# A minibinder against a Bacillota acyltransferase domain

## The starting design

The target was a phospholipid/glycerol acyltransferase domain-containing protein from Bacillota.

Target sequence: MRPIEYDLPRKKQPIFACFKGILRPFRRKPRVVFLGGESEGSCLYLANHANKMGPMTYEMFFPVYHVKWGAHEMLGNYAMRKAYLRDVLYMQKNKMGKNKAAFKAAFEAFFSKYVYRGMKFLPTYPDGRLAKTVKKSVEILENGISLMIFPENSNAGYSDELSEFFSGFVLVAELYRRRHGEDIPVRPVYYHKKKRLIVADVPRTLGEYKAEGRSRDEIAEDFRLKTNDLFRRIESGEFDRP

Starting minibinder, 78 residues: MSRRERAIRRAAREIIRQLRERGARTFNREVYFDVMLENSDRFDDDFLHQVAIVILMEVLGLPREEAREKLREIFRAA

All structures and effects on binding here came from computational prediction, and none was measured.

The binder's helix 2 lay across target Ala131, Val134 and Leu171, with salt bridges to Lys135, Arg216 and Asp217. Helices 3 and 4 and the C-terminal loop met the target stretch from Pro126 to Lys132. Each mutant was compared with the parent sequence, the best design up to that point.

## Around target Lys132 and Lys135

D45E lengthened binder Asp45, which lay against target Arg129 and formed a salt bridge with Lys132. With D45E in place, predicted binding was about the same as for the parent sequence. Glu45 lost the bridge but hydrogen-bonded to target Tyr125, perhaps an even trade.

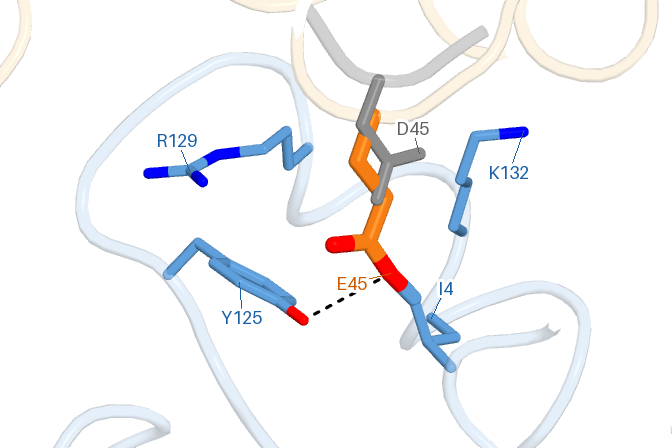
D45E beside target Tyr125, Arg129 and Lys132, with the old side chain gray, the new one orange and target residues blue. Dashes in these pictures mark polar contacts in a single prediction; some don't hold up in repeat predictions, and the text doesn't count them.

L37E put an acid in place of binder Leu37, which nestled against target Ala131, Val134, Lys135 and Leu175. Under L37E, predicted binding was far worse. The mutant could not be placed reliably, probably because burying a carboxylate in this largely nonpolar patch was costly.

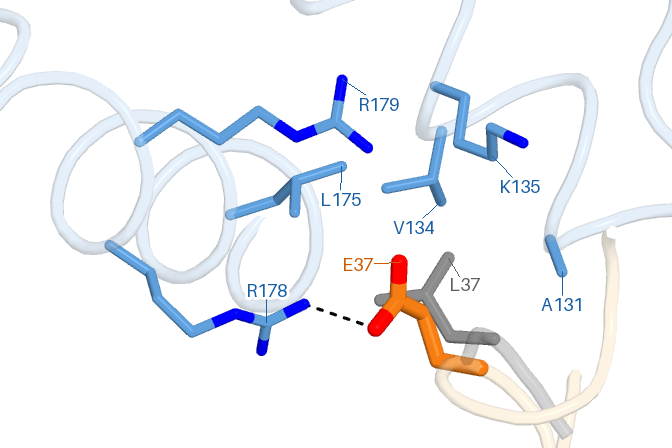
L37E with target Ala131, Val134, Lys135 and Leu175.

D44A trimmed binder Asp44, a loop residue that only grazed target Lys132. Introducing D44A left predicted affinity essentially unchanged. Ala44 was equally peripheral, suggesting that the acid had contributed little.

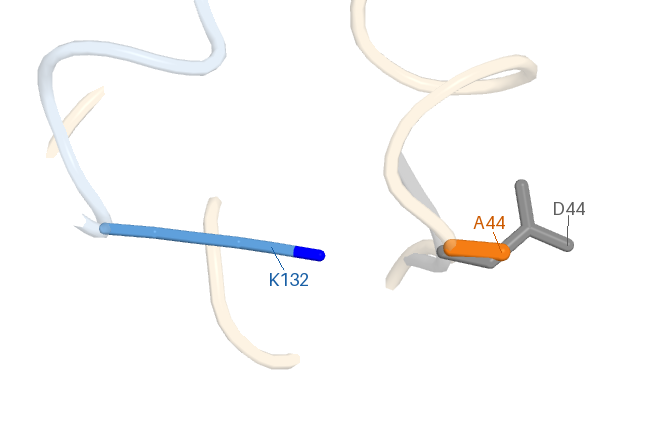
D44A near target Lys132.

## The C-terminal loop and helix 2

F75R replaced binder Phe75, whose ring rested on target Pro126, Asp127, Gly128 and Leu130. F75R was predicted to destabilize the complex. No dependable binding mode emerged. A flexible, charged arginine was presumably a poor substitute for a flat ring against proline and leucine.

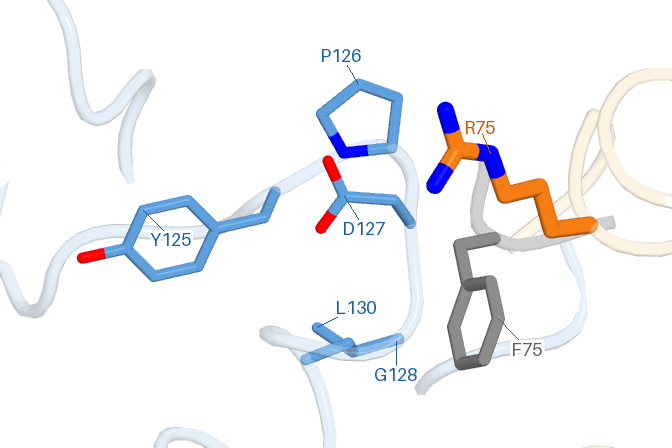
F75R with target Pro126, Asp127, Gly128 and Leu130.

D41E extended binder Asp41, which lay against target Lys135 and paired with its charge. With D41E in place, modelled binding was weaker than for the parent sequence. The salt bridge survived, but the close packing was lost, as was a backbone hydrogen bond from binder Phe43 to target Lys132. The longer acid may have shifted the adjoining loop.

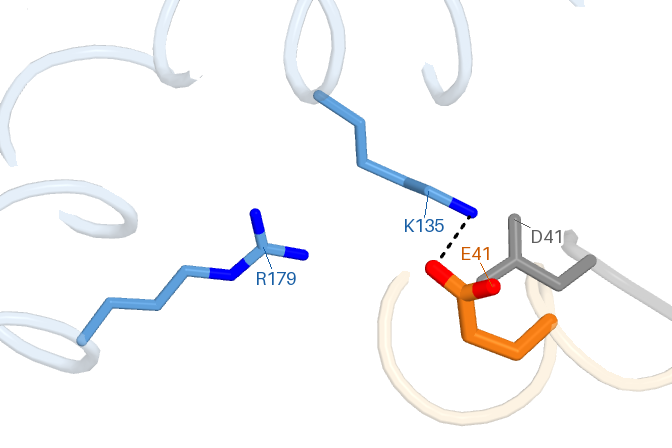
D41E with target Lys135 and Arg179.

E30A shortened binder Glu30, which sat against target Ser215 and Arg216 and hydrogen-bonded with the Arg216 backbone. Under E30A, predicted binding was worse. The mutant's position was uncertain, but alanine could not have supplied the side-chain hydrogen bond, a likely cause.

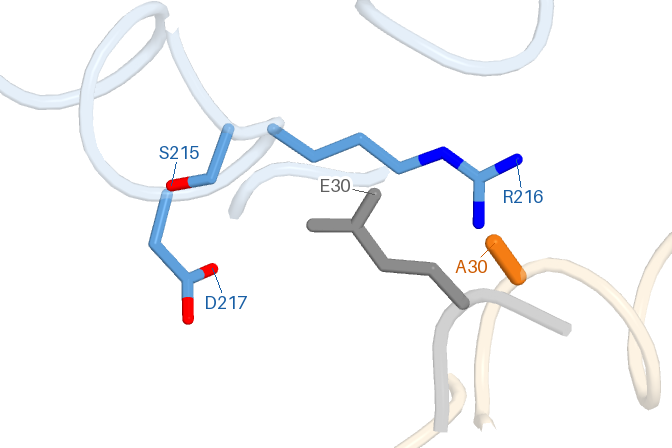
E30A with target Ser215, Arg216 and Asp217.

E30R reversed the charge of that same glutamate beside target Ser215 and Arg216. Introducing E30R greatly decreased predicted affinity, and again the model found no convincing arrangement. Repulsion from Arg216 may have compounded the loss of the carboxylate.

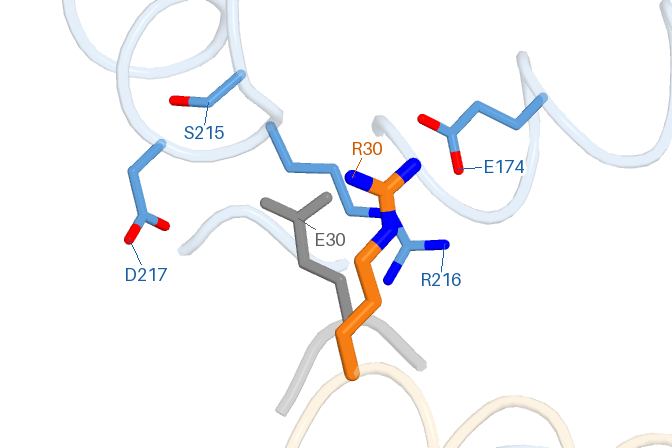
E30R with target Glu174, Ser215, Arg216 and Asp217.

## Around target Asp127 and neighbouring sites

H49N changed binder His49, which leaned on target Asp127 from helix 3. H49N was predicted to stabilize the complex, and this mutant became the parent sequence. Asn49 touched the same aspartate, so the contacts did not explain the gain.

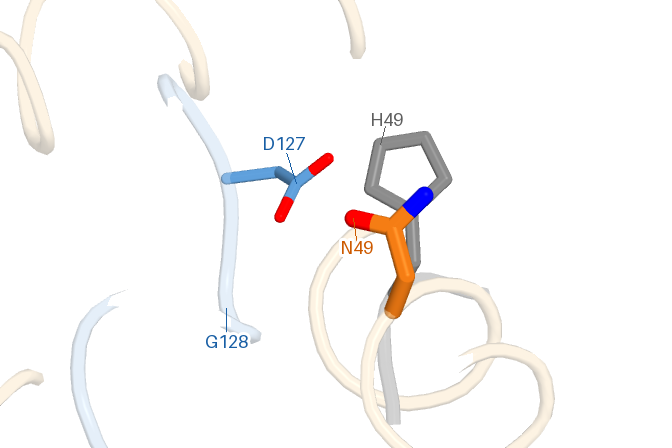
H49N with target Asp127 and Gly128.

D44A was tried on the new parent sequence, where binder Asp44 still only brushed target Lys132. With D44A in place, predicted binding was about the same as before. Alanine again made only glancing contact, consistent with a position outside the main interface.

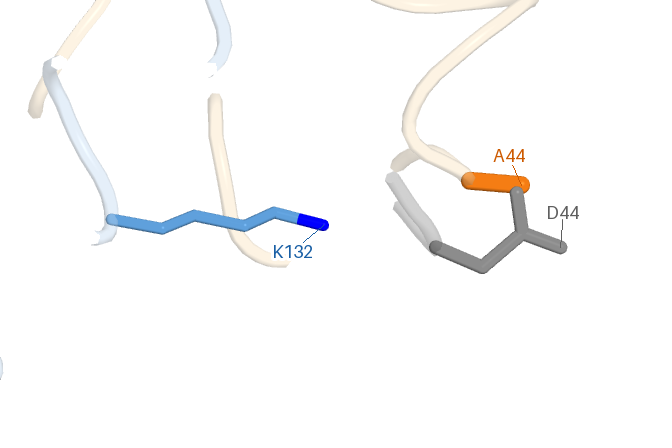
D44A beside target Lys132.

L71N put a polar amide at binder Leu71, which rested against target Asp127 from helix 4. Under L71N, computed binding was essentially unaffected. Asn71 scarcely reached target Asp127 and Gly128. Elsewhere, binder Glu30 traded a hydrogen bond for a salt bridge with target Arg216, and binder Asp34 gained a bridge to target Arg178. Such shifts may have offset the looser contact.

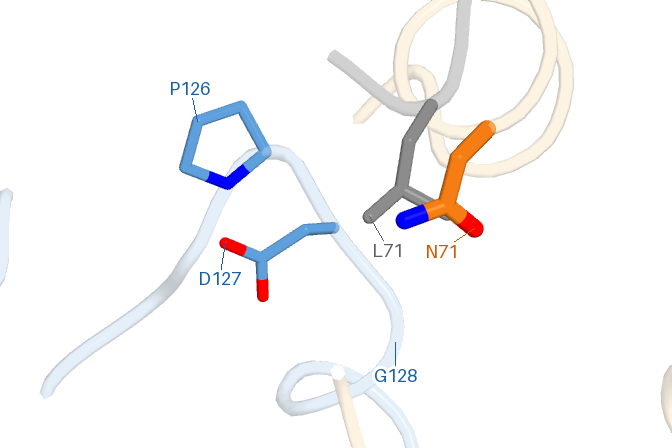
L71N with target Pro126, Asp127 and Gly128.

F33W/F43Q/N49T changed three binder residues. Phe33 had touched target Leu130, Ala131, Val134 and Leu171, the Phe43 backbone had hydrogen-bonded to target Lys132, and Asn49 had met target Asp127. Introducing F33W/F43Q/N49T decreased predicted affinity. Gln43 and Thr49 kept those contacts, while Trp33 lost Ala131 and Val134. The larger ring may have fitted poorly, but no substitution could be blamed individually.

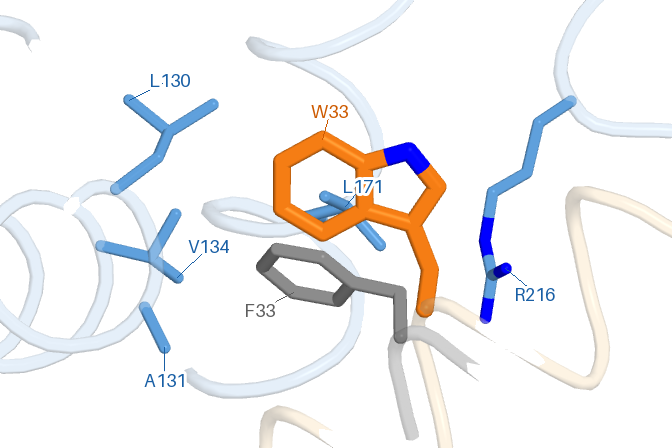
F33W with target Leu130, Ala131, Val134, Leu171 and Arg216.

L71K placed a positive charge at binder Leu71, next to target Asp127. L71K left the modelled complex about as stable as before. Lys71 lay against the aspartate without forming a salt bridge, its aliphatic stem perhaps standing in for leucine.

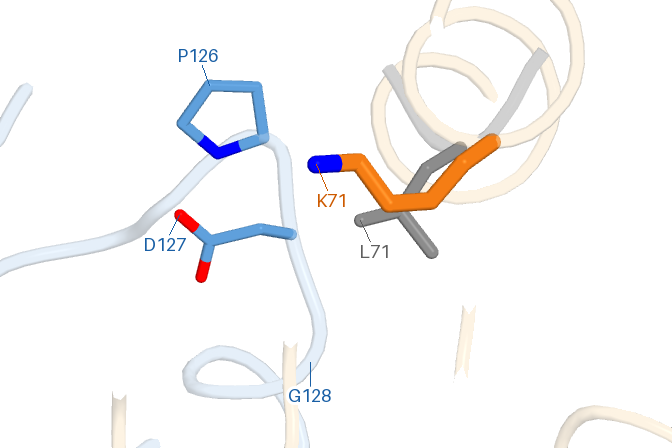
L71K with target Pro126, Asp127 and Gly128.

## The target's Phe166 and Asp217 edges

R76N shortened binder Arg76, which hydrogen-bonded to target Asn155 and lay on Phe166. With R76N in place, predicted binding was similar to that of the parent sequence. Asn76 kept only the Phe166 contact, so the hydrogen bond seemed dispensable.

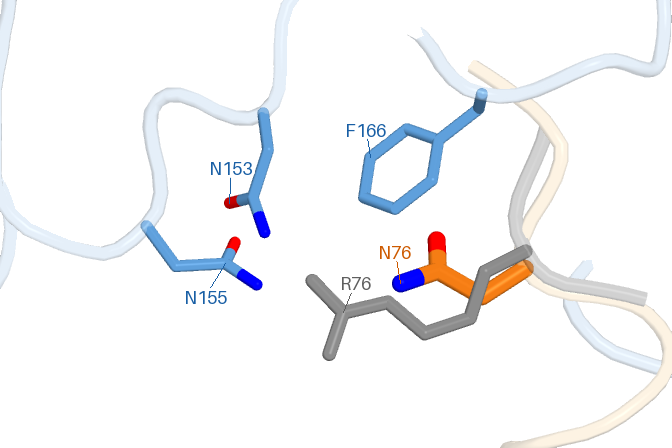
R76N with target Asn153, Asn155 and Phe166.

R29K exchanged the basic group of binder Arg29, the salt-bridge partner of target Asp217. Under R29K, predicted binding was better, and the mutant became the parent sequence. Lys29 kept the bridge, while binder Arg72 lost contact with target Pro126. Neither observation accounted for the improvement.

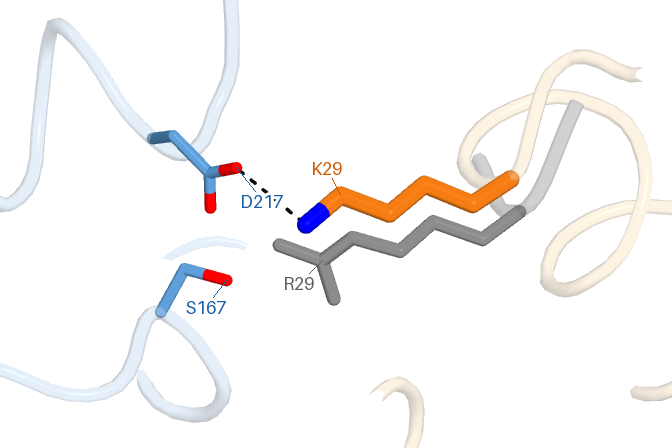
R29K with target Ser167 and Asp217.

## The target surface from Tyr125 to Lys135

L71N was repeated with Lys29 present, again removing the binder leucine that touched target Asp127. Introducing L71N sharply decreased predicted affinity. Asn71 only skimmed target Asp127 and Gly128, and binder Phe75 lost contact with target Pro126. With Arg72 already off that proline, this corner may have loosened too far. The earlier tolerance evidently depended on the background.

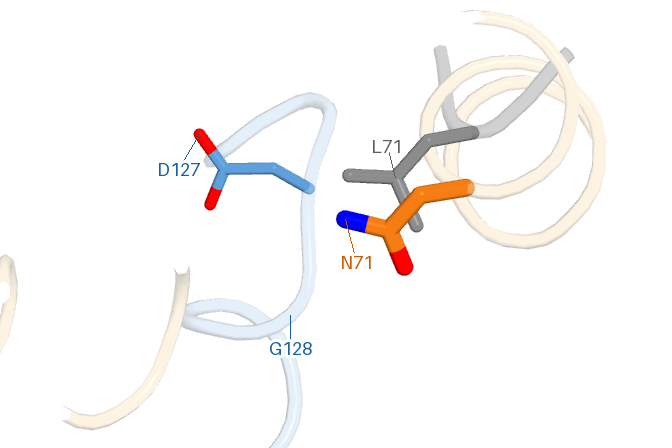
L71N with target Asp127 and Gly128.

D41A removed the carboxylate of binder Asp41, which paired with target Lys135. D41A was predicted to destabilize the complex. Ala41 was left with faint contacts to target Met1 and Lys135. Taken with D41E, this suggested that both the charge and the short reach of aspartate mattered.

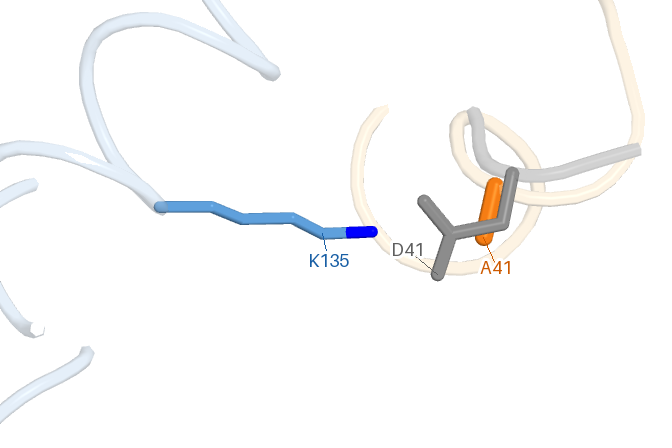
D41A near target Lys135.

F33Q/D45L/D46E altered binder helices 2 and 3. Phe33 had touched target Leu171, Asp45 had lain against target Arg129 and bridged to Lys132, and Asp46 had lacked a steady partner. With F33Q/D45L/D46E in place, predicted binding was far stronger, and this became the parent sequence.

Gln33 kept the Leu171 contact and hydrogen-bonded to target Arg216. Leu45 settled against target Tyr125, Arg129 and Lys132, and Glu46 formed a salt bridge with Arg129. Leucine plausibly suited the aromatic ring and the nonpolar stems of the basic residues, while the longer acid could reach a charged tip. This mutant alone could not apportion the credit.

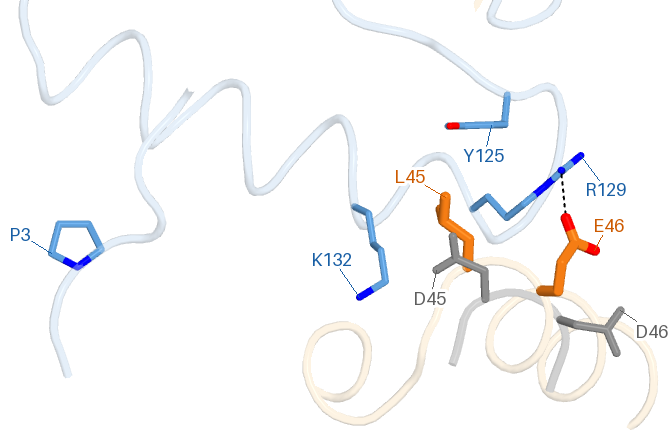
D45L and D46E with target Pro3, Tyr125, Arg129 and Lys132.

Q33F restored phenylalanine at binder Gln33, which touched target Leu171 and hydrogen-bonded to Arg216. Under Q33F, predicted binding was far worse. Phe33 contacted target Ala131, Val134 and Leu171 but could not make that hydrogen bond, and binder Asn49 lost its hydrogen bonds to target Asp127 and Gly128. The reversion isolated Gln33 as important in this background, probably because its amide served the interface better than extra nonpolar contact did.

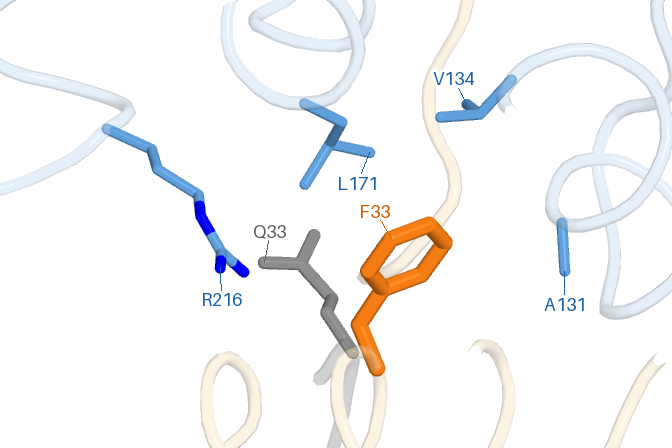
Q33F with target Ala131, Val134, Leu171 and Arg216.

## The complex and the target's preferences

The best design carried R29K/F33Q/D45L/D46E/H49N. It was predicted to bind far better than the starting design, and its interface was modelled with confidence.

Final sequence: MSRRERAIRRAAREIIRQLRERGARTFNKEVYQDVMLENSDRFDLEFLNQVAIVILMEVLGLPREEAREKLREIFRAA

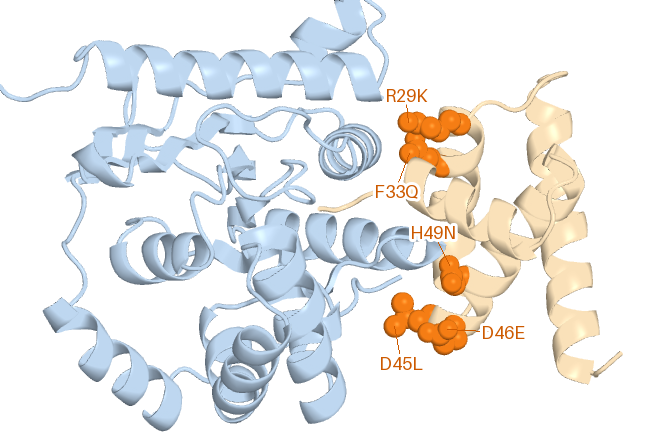
The final complex, with the target pale blue, the binder pale orange and side chains that differ from the start as orange spheres.

The predictions favored nonpolar anchors at binder Leu37, against target Ala131, Val134 and Leu171, and at binder Phe75, against target Gly128 and Leu130. Leucine was the safer choice at binder position 71, where asparagine was tolerated in only one of two backgrounds.

Around those anchors, the favored polar side chains were specific. Binder Glu30 and Gln33 suited target Arg216, binder Asp41 suited target Lys135, binder Lys29 suited target Asp217, and binder Asn49 suited target Asp127. Binder Leu45 and Glu46 fitted around target Arg129, though their individual value was untested. Binder positions 44 and 76 accepted the smaller residues tried.

The predictions argued against an acid at binder position 37, arginine at 75, alanine or arginine at 30, a longer or missing acid at 41, and a return to an aromatic ring at 33.